# Side-chain replacements in a minibinder against FliT

The target is the flagellar protein FliT from Gilvimarinus.

Target sequence: MSDSAARWSSIIDQAERVNARLAKCAVSGEWDEFNRELAVRDRLLAQLNELAVESLPQDESLALSRRLQQLGEQNQHLVALAQTHKQQLQQSHRQTVKGDKAVKAYQKT

Starting binder: DDDDESLELAEKVVEAAEKVLEAIENGEDDIDDLVDDFKSSYKDYTSSDNPDPILAQLLPGSYVLIKLLVRH

This is the structural model for those sequences.
Amino acid sequence: MSDSAARWSSIIDQAERVNARLAKCAVSGEWDEFNRELAVRDRLLAQLNELAVESLPQDESLALSRRLQQLGEQNQHLVALAQTHKQQLQQSHRQTVKGDKAVKAYQKT
Amino acid sequence: DDDDESLELAEKVVEAAEKVLEAIENGEDDIDDLVDDFKSSYKDYTSSDNPDPILAQLLPGSYVLIKLLVRH
Repeated sequence: MSDSAARWSSIIDQAERVNARLAKCAVSGEWDEFNRELAVRDRLLAQLNELAVESLPQDESLALSRRLQQLGEQNQHLVALAQTHKQQLQQSHRQTVKGDKAVKAYQKT
Repeated sequence: DDDDESLELAEKVVEAAEKVLEAIENGEDDIDDLVDDFKSSYKDYTSSDNPDPILAQLLPGSYVLIKLLVRH
């Protein structure tokens, strides 16, 4: 494995570990911690983006592309968890708004 | 409602990202239109009146990952 490929792999490994912590935070409902860890994950992605795109042997380049695809799938899973949370908050908000309308109608009576 | 519109826009971003990832997995060479669709949907979401703070922070990661995948 080239030195460049090793740097990519190390940062990807760290990002995968942070993504696993993010998923645990989402499942546990720890969204403040989720946001703090997300900043860590995004800094790791920024490090990948800052790496010089050196010519890599085709085998190493393909392996890194698969690792990045796996990160993308992992990220889409995190997005799905966040969307489910958002939908649940919206349902709760609508129920609260309907309750407020009922109270207002009762008071008018 | 603004909340319903924001959720719909976020769903569009997720769908566009999935199309890009799928096209890359299938080895498609010409994905520029799909990437442009993702960028446009992302801009629409982040420009909406009340984007969810968690999704607004997560979707930049989607953007960076897609950009990295296109580079490779």

All structures and outcomes here are computed predictions, and none has been tested by experiment.

## Trial 1: Position 69

The replacement is leucine 69 to glutamate, in the binder's third helix, where the leucine packs against target Leu68 and Gln69. Predicted binding is weaker, and the starting design remains the running best. The variant has no reliable pose, but a charged group probably fits poorly against the target's leucine.

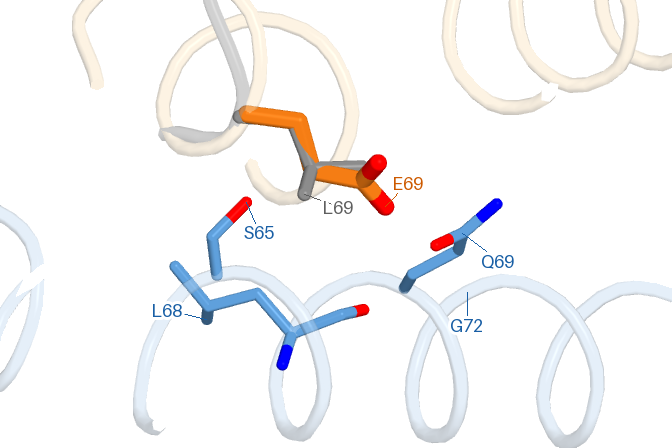
Leucine 69 to glutamate near target Ser65, Leu68 and Gln69, with the old side chain gray, the new one orange and target residues blue. Each close-up shows one of several predicted models, with close polar atoms joined by dashes; the description keeps to bonds found in a majority of the models.

## Trial 2: Positions 11 and 68

This trial pairs glutamate 11 to arginine with leucine 68 to phenylalanine. In the binder's first helix, Glu11 grazes target Gln83 and Gln87; in its third, Leu68 sits against target Trp8, Leu48, Asn49 and Leu68. The pair is predicted to diminish binding and is dropped. No dependable pose emerges. The ring may crowd its pocket, though the arginine could also be responsible.

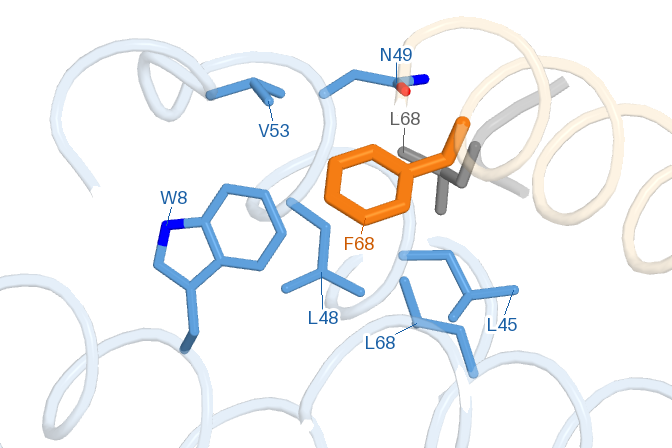
Leucine 68 to phenylalanine, with target Trp8, Leu48, Asn49 and Leu68.

## Trial 3: Positions 58 and 69

Two third-helix residues change: leucine 58 to valine and leucine 69 to arginine. The first nestles among target Phe34, Leu38, Leu78 and Val79, and the second meets target Leu68 and Gln69. Predicted binding is weaker, so neither is kept. The binder's placement becomes uncertain. Valine may underfill the hydrophobic patch, or charge may again be unwelcome at position 69.

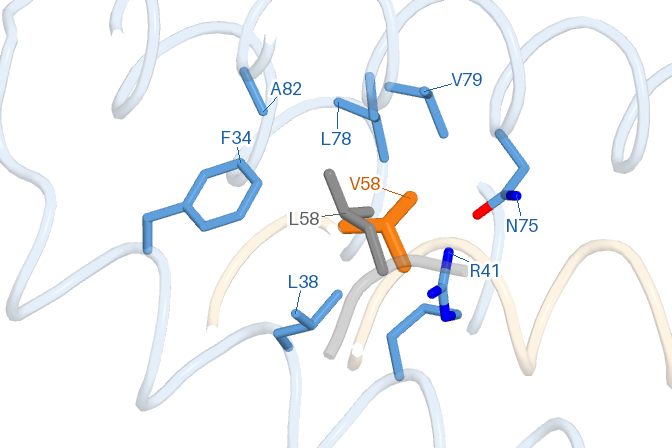
Leucine 58 to valine, with target Phe34, Leu38, Leu78 and Val79.

## Trial 4: Positions 18 and 68

Glutamate 18 to alanine shortens a first-helix side chain that rests on target Gln76. Leucine 68 to glutamate alters the residue lying against target Trp8, Leu48, Asn49 and Leu68. Together they are predicted to diminish binding, and both are discarded. There is no trustworthy pose; burying a carboxylate among nonpolar residues is a plausible cost, but the alanine's share is unknown.

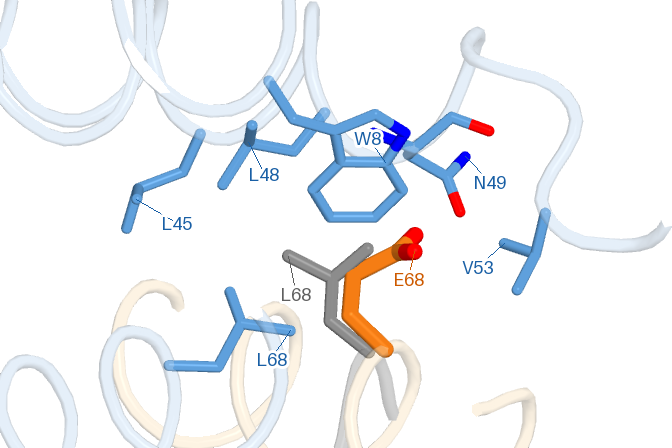
Leucine 68 to glutamate, with target Trp8, Leu48, Asn49 and Leu68.

## Trial 5: Position 57

Glutamine 57 to histidine changes a third-helix residue that only brushes target Asn35, Leu38 and Asp42. Predicted binding is about the same, and the running best stands. The histidine packs against target Leu38, while small gains and losses elsewhere appear to cancel.

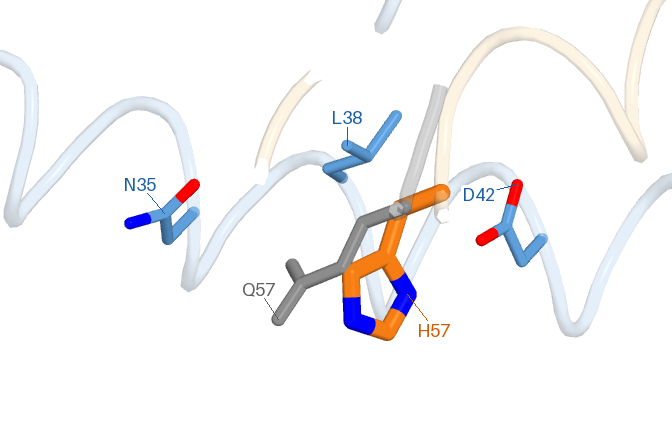
Glutamine 57 to histidine, with target Asn35, Leu38 and Asp42.

## Trial 6: Positions 52 and 57

The replacements are aspartate 52 to leucine and glutamine 57 to tyrosine. Binder Asp52, in the loop before the third helix, lies against target Lys86, while Gln57 skims target Asn35, Leu38 and Asp42. Predicted binding is much weaker, and the pair is set aside. The complex cannot be modelled with confidence. Losing a negative charge beside the lysine could matter, as could the tyrosine's bulk.

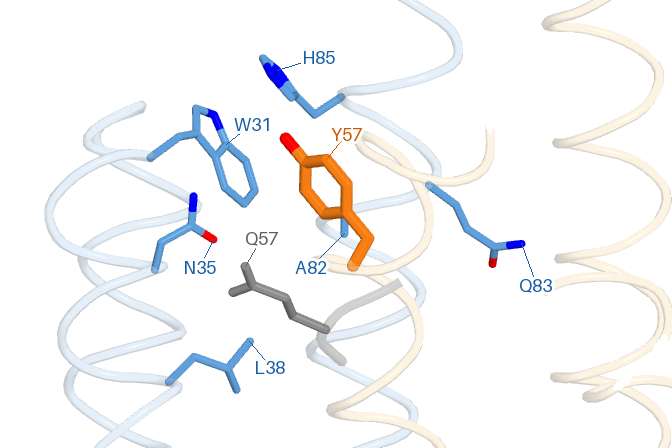
Glutamine 57 to tyrosine, laid onto the earlier design's pose, with target Trp31, Asn35 and Leu38.

## Trial 7: Position 14

Valine 14 to serine falls in the binder's first helix. The valine packs against target Val79, and its backbone hydrogen-bonds to target Gln76. The replacement is predicted to boost binding, and this design becomes the running best. Serine hydrogen-bonds to Gln76, and binder Ser62 now does too. A small polar group seems to suit this glutamine well enough to outweigh the lost nonpolar contact.

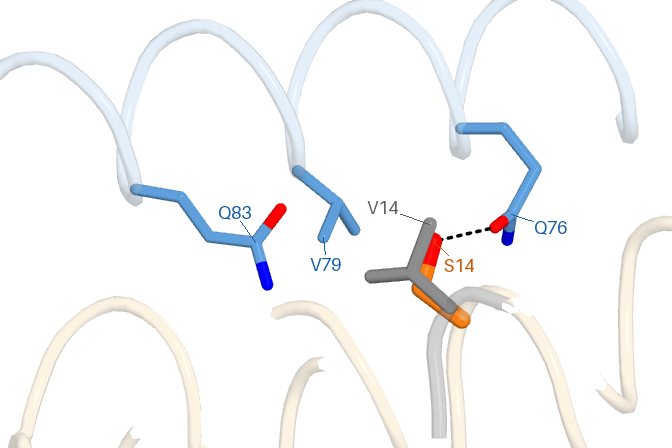
Valine 14 to serine, with target Gln76, Val79 and Gln83.

## Trial 8: Position 52

The replacement is aspartate 52 to asparagine. In the running best, this loop aspartate packs against target Lys86 and forms a salt bridge with it. Predicted binding is far weaker, so the aspartate stays. No reliable pose is found. Because asparagine is nearly the same size but neutral, the charge probably matters, which also fits the result with leucine here.

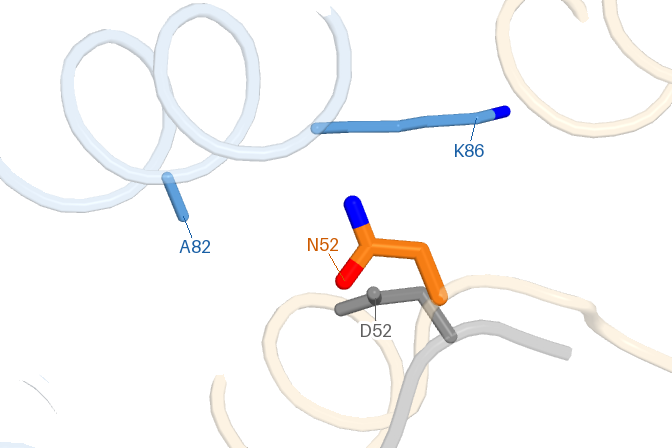
Aspartate 52 to asparagine, with target Ala82 and Lys86.

## Trial 9: Positions 7 and 69

This trial combines leucine 7 to glutamine with leucine 69 to phenylalanine. Binder Leu7, early in the first helix, touches target Gln83, Lys86 and Gln87; binder Leu69 touches target Leu68 and Gln69. Predicted binding is essentially unchanged, and neither is adopted. The glutamine hydrogen-bonds to target Gln90, and the ring settles on target Ser65. Both may be tolerated, or their effects may offset each other.

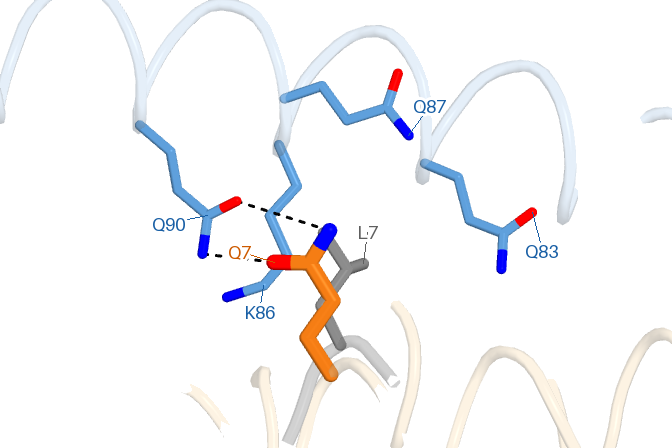
Leucine 7 to glutamine, with target Gln83, Lys86, Gln87 and Gln90.

## Trial 10: Position 25

Glutamate 25 to arginine reverses a charge in the binder's first helix, where the glutamate sits close to the similarly charged target Glu73. Predicted binding is much stronger, making this the running best. The arginine forms a salt bridge with Glu73. Turning repulsion into attraction is the likely reason, although hydrogen bonds also shift elsewhere, including new ones to target Gln87 and Gln90.

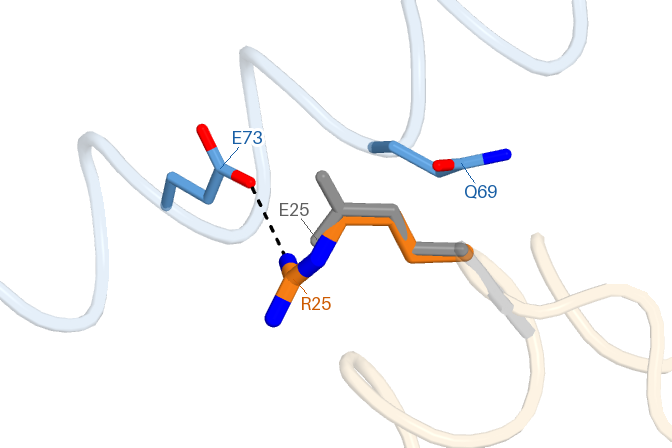
Glutamate 25 to arginine, with target Gln69 and Glu73.

## Trial 11: Positions 62 and 69

Serine 62 to arginine and leucine 69 to isoleucine both lie in the third helix. The serine hydrogen-bonds to target Asn75, and the leucine rests on target Leu68 and Gln69. The pair is predicted to diminish binding sharply and is not kept. The pose is uncertain. Arginine may be too long for the serine's place, or isoleucine's branching may disturb the packing.

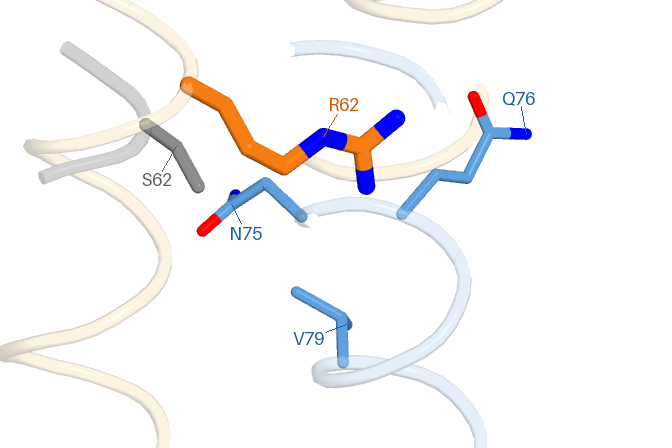
Serine 62 to arginine, with target Asn75, Gln76 and Val79.

## Trial 12: Position 21

Leucine 21 to valine trims a first-helix residue that packs against target Gly72 and Gln76. Predicted binding is much weaker, and the leucine is retained. Valine makes only glancing contact with target Gln69 and Glu73. Glycine leaves a shallow spot on a helix, and covering it probably takes leucine's longer reach.

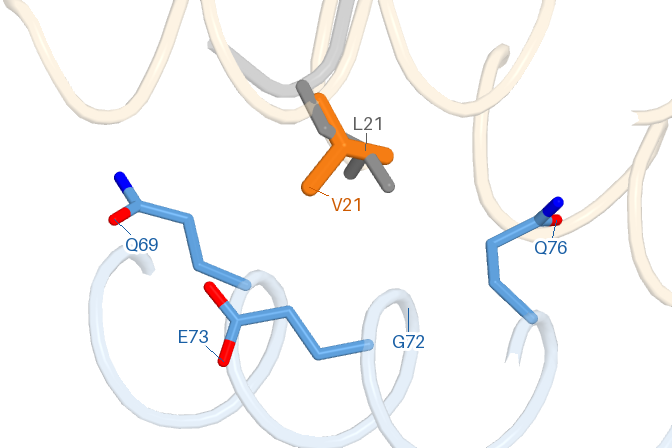
Leucine 21 to valine, with target Gln69, Gly72, Glu73 and Gln76.

## Trial 13: Positions 61 and 68

The replacements are glycine 61 to alanine and leucine 68 to isoleucine, both in the third helix. The glycine lies at the fringe of target Arg41, Asp42, Leu45 and Asn75; the leucine packs against target Trp8, Leu48 and Asn49. Predicted binding is stronger, and both enter the running best. Each new residue keeps its predecessor's partners, so those contacts do not explain the gain. Alanine may steady the helix, or isoleucine may fit more snugly.

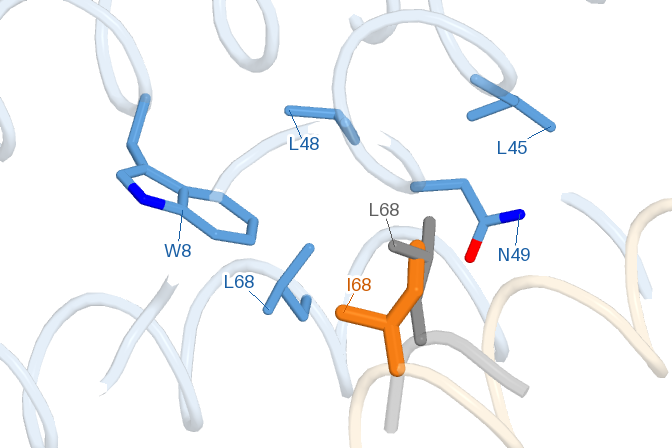
Leucine 68 to isoleucine, with target Trp8, Leu45, Leu48 and Asn49.

## Trial 14: Positions 2 and 7

Aspartate 2 to valine accompanies leucine 7 to asparagine near the binder's N-terminus. Asp2 has no lasting target contact, and Leu7 leans on target Lys86. Predicted binding hardly changes, leaving the running best in place. The valine also finds no steady partner, while the asparagine packs against Lys86 and hydrogen-bonds to it. As in trial 9, position 7 appears to accept a polar amide.

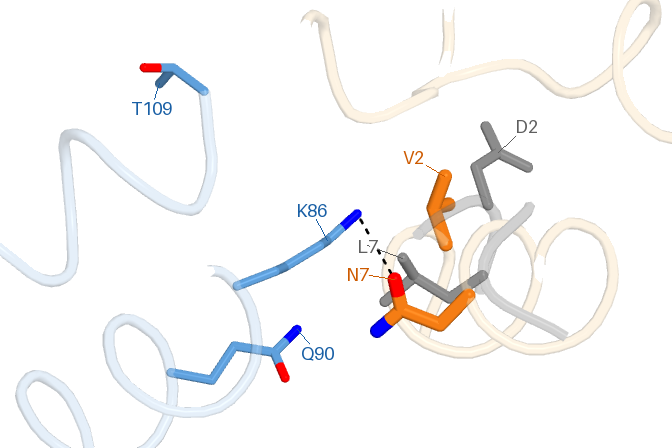
Leucine 7 to asparagine and aspartate 2 to valine, with target Lys86, Gln90 and Thr109.

## Trial 15: Positions 3 and 72

This trial changes both ends of the binder: aspartate 3 to glutamate and histidine 72 to phenylalanine. Neither old residue holds a steady target contact in the running best. The pair is predicted to boost binding and is carried forward. Glu3 reaches target Lys86 to form a salt bridge. Phe72 packs among target Trp8, Val53, Leu56, Ser61, Leu64, Ser65 and Leu68, a largely nonpolar pocket. Either or both could account for the gain.

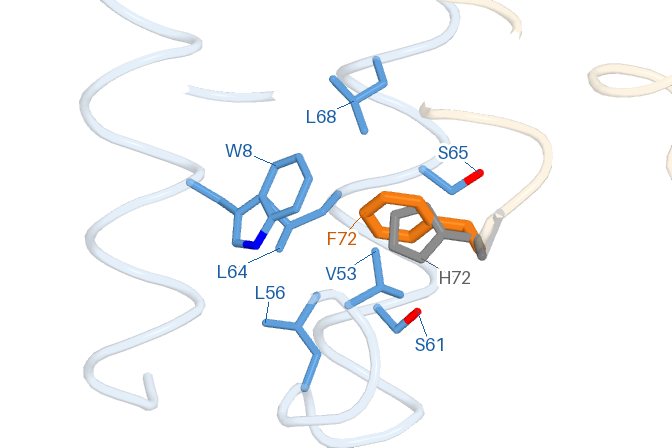
Histidine 72 to phenylalanine, with target Trp8, Val53, Leu56, Leu64 and Leu68.

## Trial 16: Positions 17 and 72

Alanine 17 to isoleucine enlarges a first-helix residue that grazes target Gln76. Phenylalanine 72 to leucine changes the occupant of the pocket beside target Trp8. Predicted binding is far weaker, and both are dropped. Ile17 packs against Gln76, but Leu72 loses target Trp8, Leu56 and Leu68, and binder Glu3 loses its salt bridge. Leucine may underfill the pocket, though the isoleucine could also be displacing the binder.

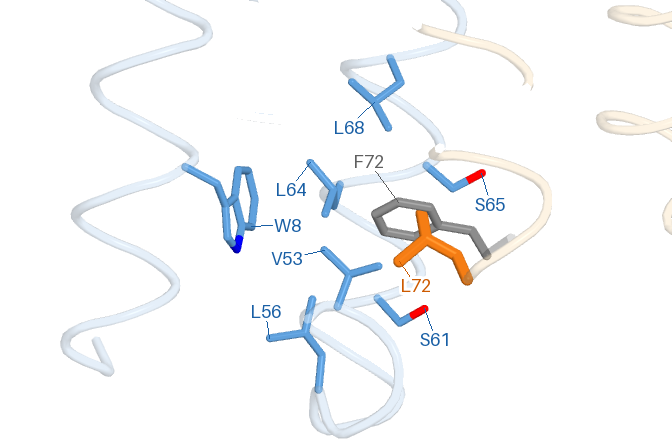
Phenylalanine 72 to leucine, with target Trp8, Val53, Leu56, Leu64 and Leu68.

## Trial 17: Positions 65 and 72

The replacements are leucine 65 to glutamate and phenylalanine 72 to tyrosine. The third-helix leucine packs against target Leu45 and Leu71, and the phenylalanine fills the pocket beside target Trp8. They are predicted to diminish binding greatly, so neither is kept. Glu65 retains both neighbours and hydrogen-bonds to the backbone of target Gly72, but places a charge among leucines. Tyr72 leaves the pocket to pack against target Ala52 and hydrogen-bond to its backbone. The new bonds apparently cannot repay the cost of adding polar groups to nonpolar sites.

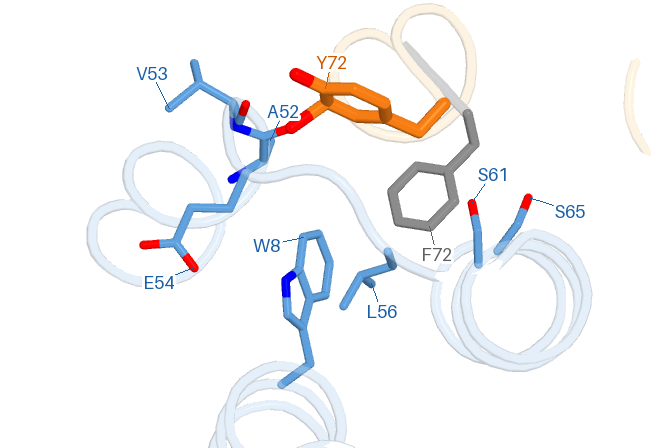
Phenylalanine 72 to tyrosine, with target Trp8, Ala52, Val53 and Leu56.

## Trial 18: Positions 62 and 69

Serine 62 to glutamate is paired with leucine 69 to isoleucine. The serine hydrogen-bonds to target Asn75 and Gln76, and the leucine touches target Ser65, Leu68 and Gln69. Predicted binding is much weaker, and the running best stands. Glu62 bonds to Asn75 and the Gln76 backbone, but binder Ser14 loses its bond to Gln76, and Ile69 loses target Ser65. As in trial 11, a larger residue at 62 comes with isoleucine at 69, so either could be the cause.

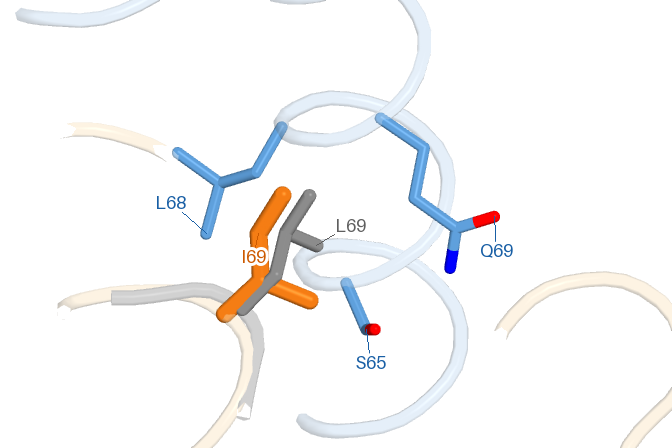
Leucine 69 to isoleucine, with target Ser65, Leu68 and Gln69.

## The final design and what FliT favors

The best design overall comes from trial 15 and carries Glu3, Ser14, Arg25, Ala61, Ile68 and Phe72. Its interface is modelled with confidence, and its predicted binding is much stronger than the starting design's.

Final binder: DDEDESLELAEKVSEAAEKVLEAIRNGEDDIDDLVDDFKSSYKDYTSSDNPDPILAQLLPASYVLIKILVRF

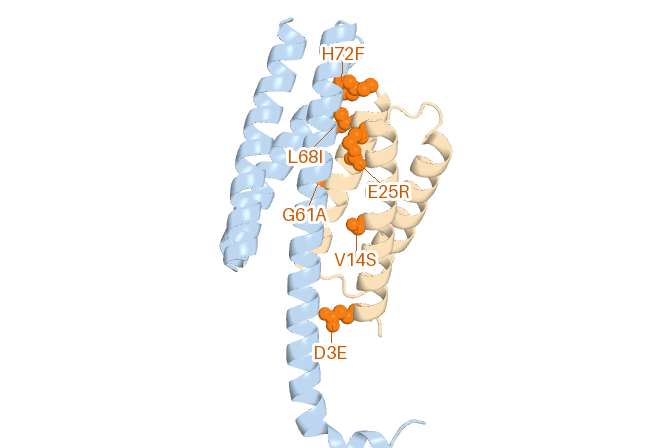
The final complex, with the target pale blue, the binder pale orange and side chains that differ from the start as orange spheres.

The predictions favor a nonpolar face on the binder's third helix. Binder Ile54, Leu55, Leu58 and Leu59 cover the patch around target Trp31, Phe34 and Val79, while binder Leu65, Ile68 and Leu69 continue toward target Leu45, Leu48 and Leu68. Phenylalanine is the preferred residue at binder position 72, beside target Trp8. Every trial placing a charge at 65, 68 or 69 weakens predicted binding, though only glutamate at 69 is tested alone.

Around this core, the predictions favor complementary charge: arginine at binder position 25 for target Glu73, and aspartate at 52 for target Lys86, which binder Glu3 also reaches. They favor serine at 14 beside target Gln76 and leucine at 21 over target Gly72. Ser62 is worth keeping for target Asn75, and Ala61 may help, though neither is isolated. Binder positions 2, 7 and 57 look more permissive. The clearest things to avoid, by these predictions, are neutralizing Asp52, shortening Leu21, putting glutamate at 69 and facing target Glu73 with another acid.